The target is enoyl-CoA hydratase from Enterococcaceae.

Target sequence: MKFLNPENRIGKTIEELSEGDSISLTETIEDNQLLLYLGLSNDANPLFIQHDFSQKTEYGRPIVPTILLMGTISSAISKHLPGAGSNIVNFSFNLIKPVYHYETLTYHFEVIQIDKMKDVVTLSVTAENFEDERVLDSVVMVRPPKLVQMIEDSQ

Starting nanobody, numbered sequentially along its chain: DVQLVESGGGSVQAGGSLRLSCAASGKTRYINAMGWFRQAPGKEREGVAAGGTRNGKTYYADSVKGRFTVSLDNAENTVYLQMNSLKPEDTALYYCAASRISRLSDLDEEDFAYWGQGTQVTVSS

Here is the predicted structure of the unmutated complex.
Amino acid sequence: MKFLNPENRIGKTIEELSEGDSISLTETIEDNQLLLYLGLSNDANPLFIQHDFSQKTEYGRPIVPTILLMGTISSAISKHLPGAGSNIVNFSFNLIKPVYHYETLTYHFEVIQIDKMKDVVTLSVTAENFEDERVLDSVVMVRPPKLVQMIEDSQ
Amino acid sequence: DVQLVESGGGSVQAGGSLRLSCAASGKTRYINAMGWFRQAPGKEREGVAAGGTRNGKTYYADSVKGRFTVSLDNAENTVYLQMNSLKPEDTALYYCAASRISRLSDLDEEDFAYWGQGTQVTVSS
């Protein structure tokens, strides 16, 4: 089926979504993203940045802030499912294992509920590391894109 | 940052078999799906078969179900297409493709960011 708004790459409207719609993707948190987070948030928690501090903790070395993992989840929702124009309205997140710098995770997203009366879809999100260990789970409620006026592709 | 190299194309009589392979190199840890598309002369490119590199799911076009089998060797970052009971209608340029995402539903060409050069499959009557 051809998209009506190909230039904007608008995501799926609530009418285009089905329970069981899913994606998977793989991402890594690198140091440049950490530095941007610290600068943006003023969250200079030494657990995230200082080896000397982190060596004395149960983690042994700096860990990735939970918010950056949530940022990866938010970005995937905005890009892929439902896609552009989606708005997260509720975000529940559990970190099961700490994530270290340069660790790579595979994220799995699935639509588990569609509520057309409230114009909200619910996504289940899990991620594992390359040792197949569950690292996080999350439930995200999203308002899918809905444009008041649509522009047809003239090409 | 991902390179795809196909092999195994050629000519075969109807009813015959061919096995295509495609090796991925580069930043392969970010690949979540690999698969095969084909384009016959004068037609639009269409999805043939694909597999998720992590979830084990496979997808087949209706025209090839029961005849073609896609498989993945994740240790070698290689996808295969076993084509049995070939028909003249299967004649096409076959492309290997890879995606950073894996979807549960149909083969969507727009999800695949990396493409090989294609390998010709010709099935004679």

All structures and binding effects described here are computed predictions, and none has been measured.

Q: Trial 1 makes two replacements in the nanobody's CDR3 loop, I101E and L104S. What happens to predicted binding?

A: It is weaker, so the starting design remains the parent sequence, on which the next trial builds. In the parent, Ile101 rests against the target's His80, and Leu104 brushes its Gly20 and Ser22. The variant cannot be placed reliably on the target. Putting a charge at a nonpolar contact may be costly, but the two replacements are not tested apart.

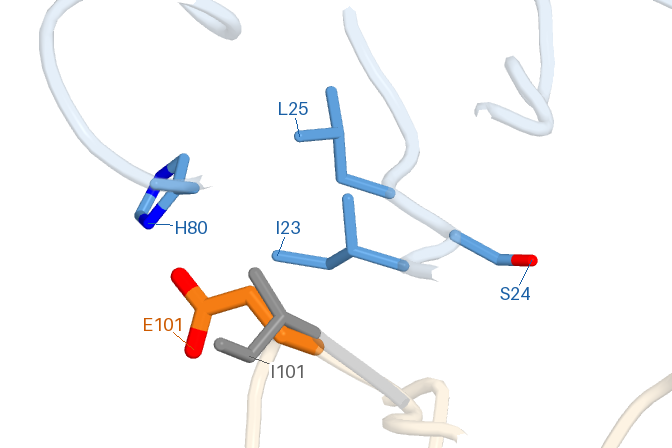
I101E near target Ile23, Ser24, Leu25 and His80, with the old side chain gray, the new one orange and target residues blue. The close-ups each come from a single predicted structure, whose polar contacts are dashed; only those that persist from model to model count as bonds in the text.

Q: Trial 2 combines Y30F and N32A in CDR1, R54K in CDR2 and L104D in CDR3. How does it fare?

A: Computed binding goes down, and the parent sequence stays. Phe30 still lies against target Thr26, Glu27 and Thr28 but, lacking tyrosine's hydroxyl, makes no hydrogen bond to Thr28. Ala32 gives up packing on target Leu25 and a hydrogen bond to Thr26. Lys54 loses arginine's bond to target Thr106 and its contact with Phe130, while position 104 remains marginal. Binder Arg103 gains packing on target His80, apparently too little to offset these combined losses.

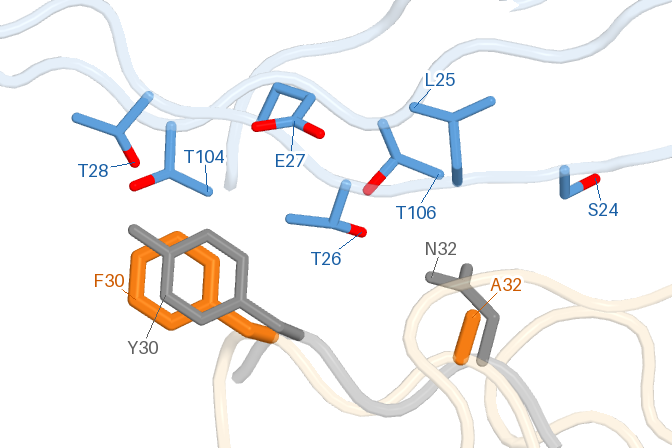
Y30F and N32A beside target Ser24 through Thr28.

Q: What follows in trial 3 from Y30H and N32M in CDR1, R54V in CDR2 and S102L in CDR3?

A: The design is far less likely to bind, by the model, and is dropped. All four original residues make hydrogen bonds to the target, including a main-chain pairing between binder Ser102 and target Ser24. With no dependable structure for the variant, the damage cannot be traced to any one replacement.

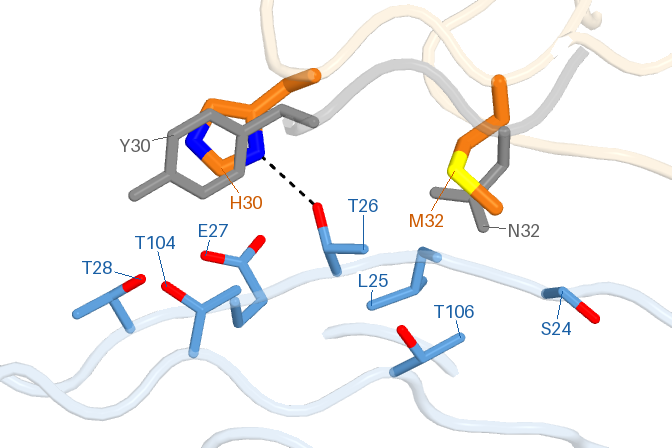
Y30H and N32M with target Ser24 through Thr28, Thr104 and Thr106.

Q: Trial 4 adds a negative charge to CDR3 with S105D. Does it matter?

A: Predicted binding is about the same, and the replacement is not kept. Ser105 has no lasting contact, whereas Asp105 sits near the target's Asp21, a like charge. Elsewhere, binder Arg29 gains a hydrogen bond to target Thr104, and binder Tyr30 leaves target Glu27. These effects may roughly cancel.

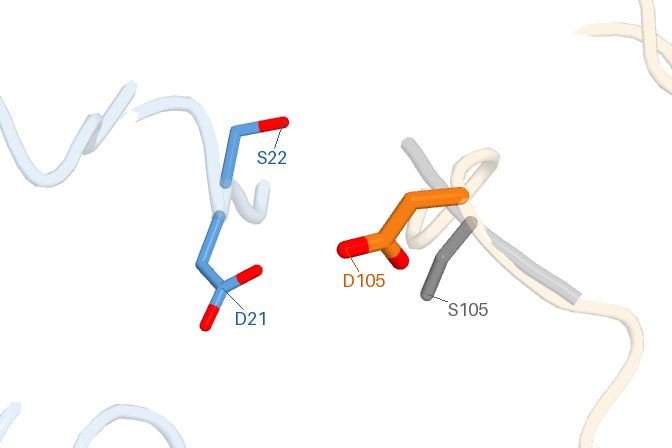
S105D near target Asp21 and Ser22.

Q: Trial 5 joins N32L in CDR1 with L104N, S105D and L107A in CDR3. What is the result?

A: The modelled interface improves greatly, and this design becomes the parent sequence. Leu32 trades a hydrogen bond for broader packing across target Ser24, Leu25 and Thr26. Where Leu104 only grazed the surface, Asn104 fits against target Asp21 and Ser22, hydrogen-bonds to the backbone of Gly20 and Ser22, and pairs its own main chain with Ser22. An amide suits such exposed backbone groups.

Asp105, though still near target Asp21, now forms a salt bridge with Lys12, and Ala107 comes just within reach of target Met1 and Lys2. The whole nanobody shifts, with its Tyr30 now packing on target Thr104 instead of Thr26 and Glu27. The gain belongs to the set, since S105D alone made little difference and the others are not isolated.

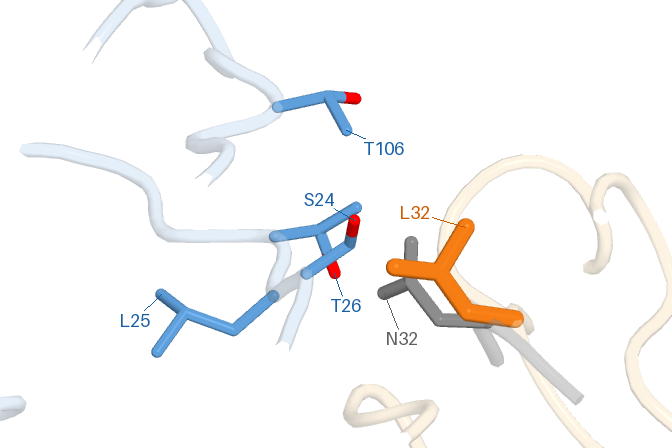
N32L against target Ser24, Leu25, Thr26 and Thr106.

Q: Trial 6 exchanges two arginines, through R29E in CDR1 and R103Y in CDR3. Which way does computed binding move?

A: It goes down, and neither replacement is retained. Glu29 contacts target Phe130, as arginine did. Tyr103 preserves packing on target Ile23 but loses the hydrogen bonds to His80, a plausible cause of the decline. Binder Tyr30 also loses a bond to target Thr104, and new contacts with the target's N-terminus do not make up the difference.

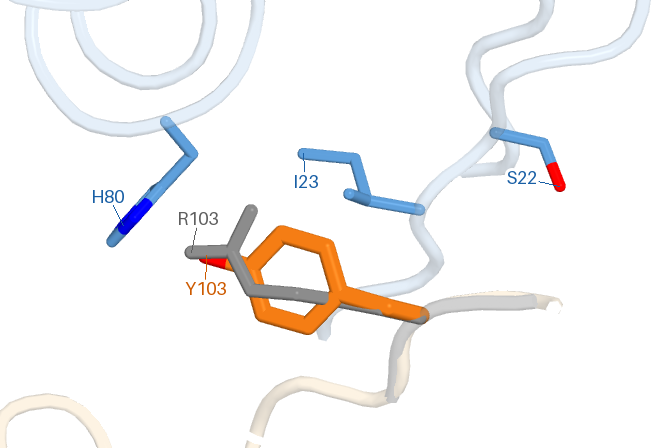
R103Y among target Ser22, Ile23 and His80.

Q: What does E110Y, farther along CDR3, do in trial 7?

A: Computed binding holds about level, so the parent sequence stands. Glu110 has no regular partner, while Tyr110 leans on target Met1. Chain ends are often mobile, which may be why this extra contact counts for little.

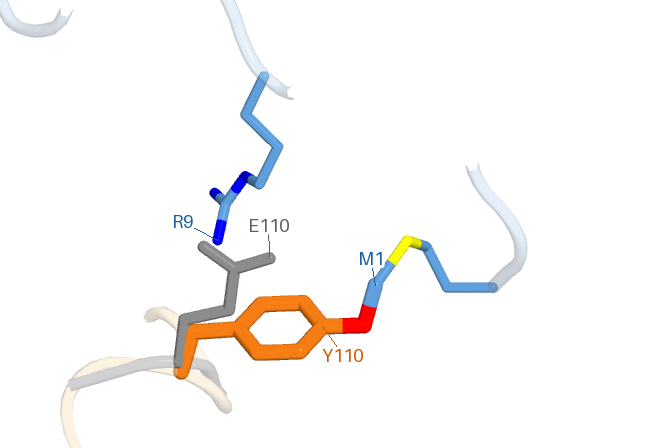
E110Y with target Met1 and Arg9.

Q: Trial 8 brings R100Y and S102T into CDR3. How does the modelled interface respond?

A: It deteriorates, and the pair is discarded. Both main-chain pairings survive, binder position 100 with target Thr26 and binder position 102 with target Ser24. Tyrosine, however, lacks Arg100's salt bridge to target Glu27 and its additional bond to the Thr26 backbone. That loss is the likelier explanation, although a cost from Thr102 cannot be excluded.

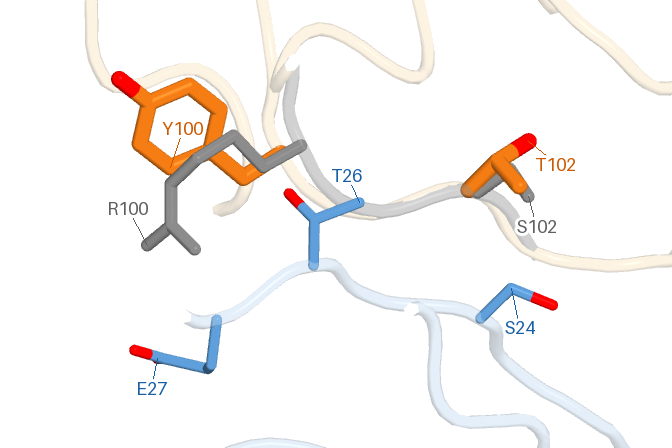
R100Y and S102T along target Ser24, Thr26 and Glu27.

Q: In trial 9, N104H turns a CDR3 amide into an imidazole ring. What is the effect?

A: Predicted binding is essentially unchanged, and Asn104 stays. Histidine lets go of target Gly20 but keeps the packing on Asp21 and the hydrogen bonds to the Ser22 backbone. This suggests that the Gly20 bond is dispensable.

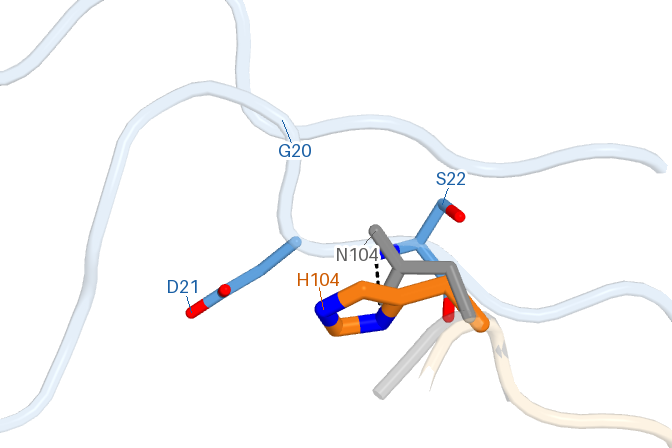
N104H beside target Gly20, Asp21 and Ser22.

Q: Trial 10 places two asparagines in CDR3, R103N and A113N. How does it compare with the parent sequence?

A: By the model it is less likely to bind, so it is set aside. Asn103 still meets target Ile23 but makes no hydrogen bonds to His80, probably because it is too short. Binder Asn104 picks up a bond to target Ser22 without rescuing the design. Position 113 has no persistent contact in either form, which points toward position 103 as the cause.

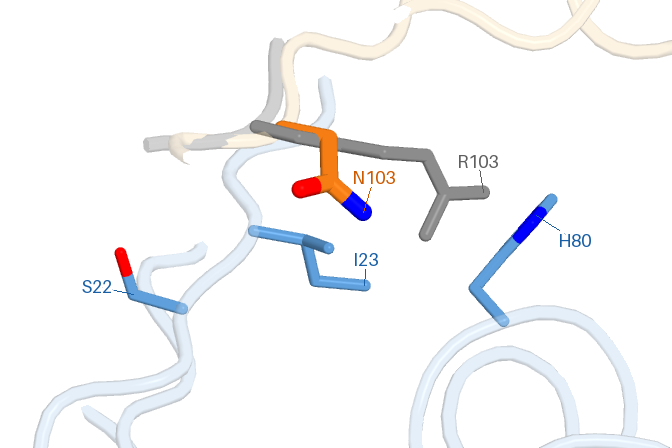
R103N near target Ser22, Ile23 and His80.

Q: What comes of trial 11, with R54N in CDR2 and D106G in CDR3?

A: Computed binding goes up, and both replacements enter the parent sequence. Arg54 had only a glancing contact with target Thr106, whereas the shorter Asn54 hydrogen-bonds to Ser24. Gly106 sheds aspartate's faint contact with target Met1 and Lys2. In addition, binder Leu32 gains packing on target Thr106, and binder Asn104 gains a bond to target Ser22. The new bonds and glycine's flexibility could each contribute.

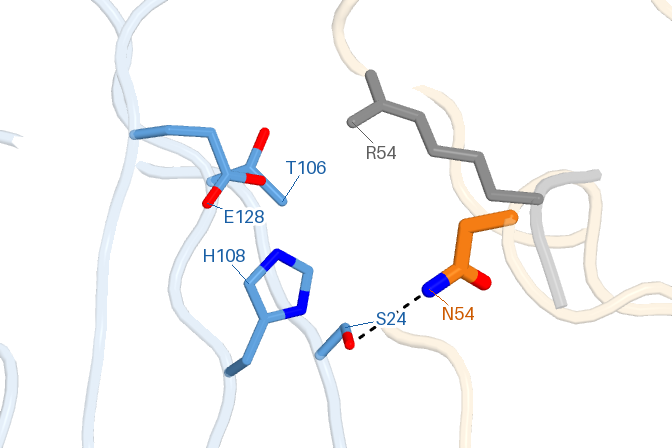
R54N with target Ser24, Thr106, His108 and Glu128.

Q: Trial 12 alters neighbouring CDR3 residues with R100Q and I101D. What does the model predict?

A: Predicted binding is much weaker, and the parent sequence is unchanged. No trustworthy bound arrangement emerges, so only the old contacts offer clues. Glutamine cannot supply Arg100's positive charge opposite target Glu27, and aspartate removes the nonpolar side chain that met target His80. As in trial 1, an acid at position 101 accompanies the loss of a defined complex, though again alongside another replacement.

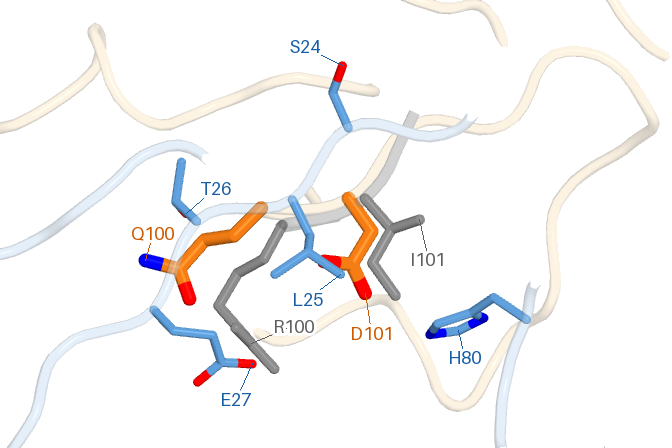
R100Q and I101D near target Ser24 through Glu27 and His80.

Q: Trial 13 moves an aromatic ring within CDR1 through Y30T and L32Y. How does that turn out?

A: The modelled interface deteriorates sharply, and the variant is left behind. Thr30 hardly reaches target Thr26, losing Tyr30's backbone hydrogen bond there, its bond to Thr28 and its packing on Thr104. Tyr32 gains a bond to target Thr106 but leaves Leu25, which binder Ile101 now contacts. The bulkier residue at 32 may displace the loop, but the two effects cannot be separated.

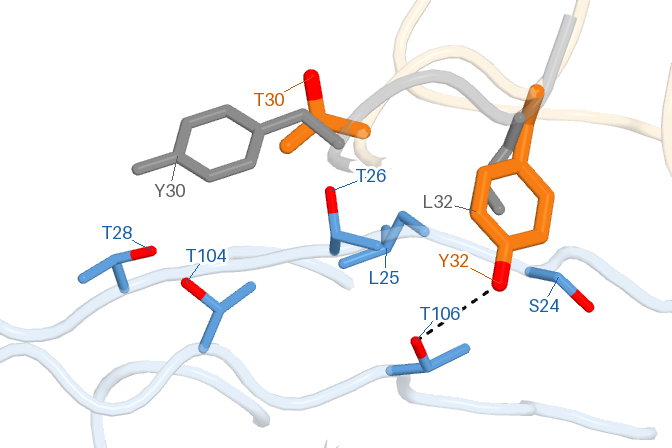
L32Y and Y30T with target Leu25, Thr26, Thr28, Thr104 and Thr106.

Q: Trial 14 makes the single CDR3 replacement R103F. What happens?

A: Computed binding goes down steeply, so Arg103 remains. Phenylalanine lies against both Ile23 and His80 of the target, yet its ring cannot make arginine's hydrogen bonds to His80. Tyrosine and asparagine lost those same bonds, and this isolated change strengthens the inference that packing cannot substitute for them.

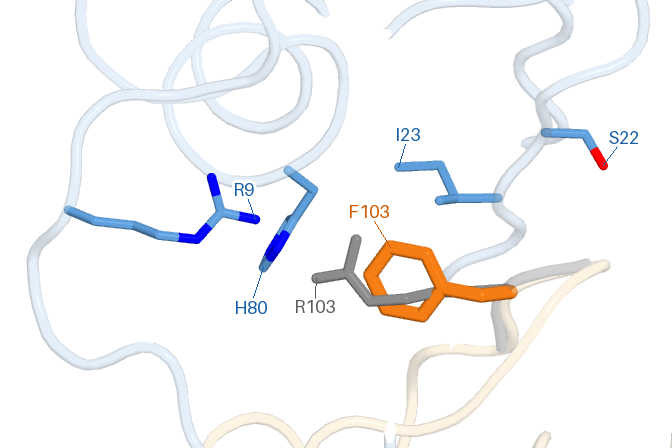
R103F among target Arg9, Ser22, Ile23 and His80.

Q: In trial 15, G106L adds a branched side chain to CDR3. How is predicted binding affected?

A: It is weaker, and glycine is kept. Neither residue touches the target consistently, and the only new contact is between binder Tyr30 and target Phe130, so the contacts do not explain the result. The loop may need glycine's small size or backbone freedom.

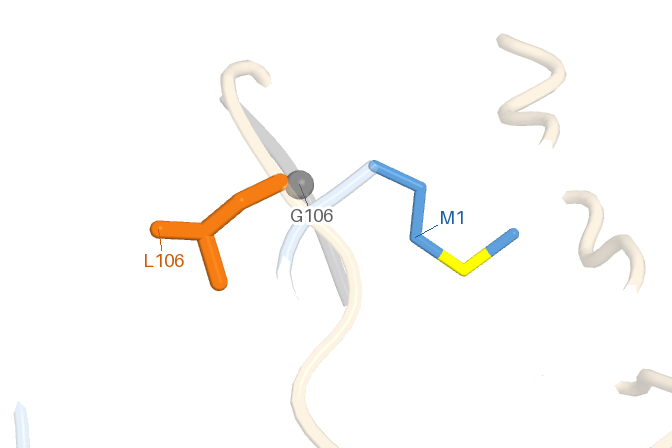
G106L shown with target Met1.

Q: Trial 16 puts an aliphatic side chain into CDR1 with Y30I. What is the outcome?

A: Predicted binding is stronger, and the replacement is adopted. Ile30 gives up tyrosine's hydrogen bond to target Thr28 and its packing on Thr104, while keeping the backbone bond to Thr26 that Thr30 lost in trial 13. No new contact accounts for the gain. Isoleucine may simply support the loop's bound shape better.

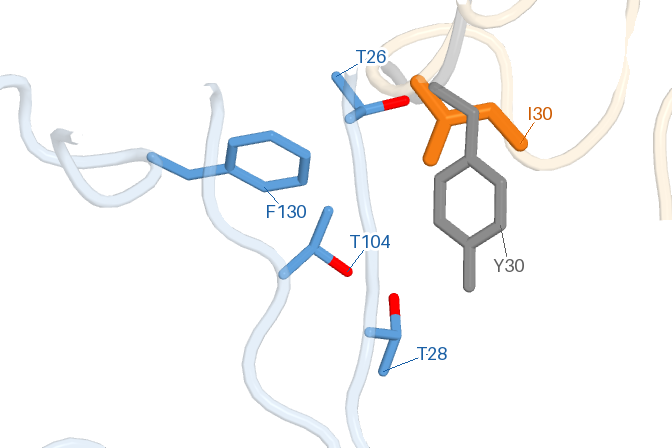
Y30I near target Thr26, Thr28, Thr104 and Phe130.

The design from trial 16 is the best overall, with predicted binding far stronger than at the start. It carries Y30I, N32L, R54N, L104N, S105D, D106G and L107A.

Final sequence: DVQLVESGGGSVQAGGSLRLSCAASGKTRIILAMGWFRQAPGKEREGVAAGGTNNGKTYYADSVKGRFTVSLDNAENTVYLQMNSLKPEDTALYYCAASRISRNDGADEEDFAYWGQGTQVTVSS

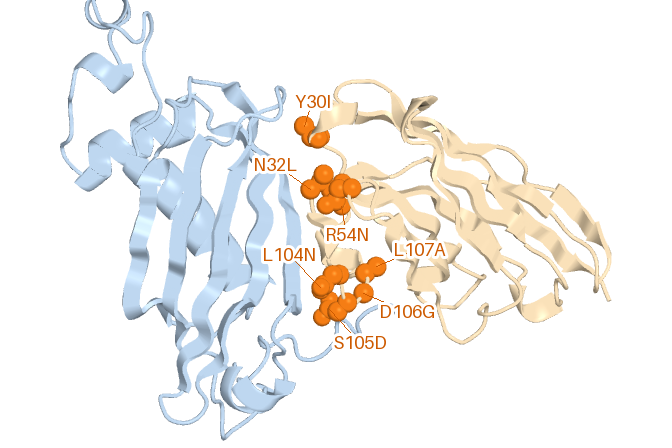
The final complex, with the target pale blue, the binder pale orange and side chains that differ from the start as orange spheres.

The predictions favor a binder that follows the target's strand from Gly20 to Glu27, with CDR3 positions 100, 102 and 104 pairing backbone to backbone with target Thr26, Ser24 and Ser22. Along that stretch they favor arginine at 103 to hydrogen-bond with target His80, the best-supported side-chain preference. Arginine at 100 facing target Glu27 and nonpolar isoleucine at 101 against His80 also appear important. Position 104 suits a hydrogen-bonding residue, either asparagine or histidine.

Around this core, the model prefers isoleucine to tyrosine at binder position 30. Support for the other choices comes from combined replacements: leucine at 32 across target Ser24 to Thr26, asparagine at 54 for target Ser24, aspartate at 105 for target Lys12, and alanine at 107, which ends up against target Phe3 and paired with the Leu4 backbone. Glycine does better than leucine at binder position 106.

The predictions argue against aromatic or short residues at 103 and, less certainly, against an acid at 101, losing the positive charge at 100, or combining Thr30 with Tyr32. Extra contact alone, such as a ring on the target's Met1, need not raise computed binding.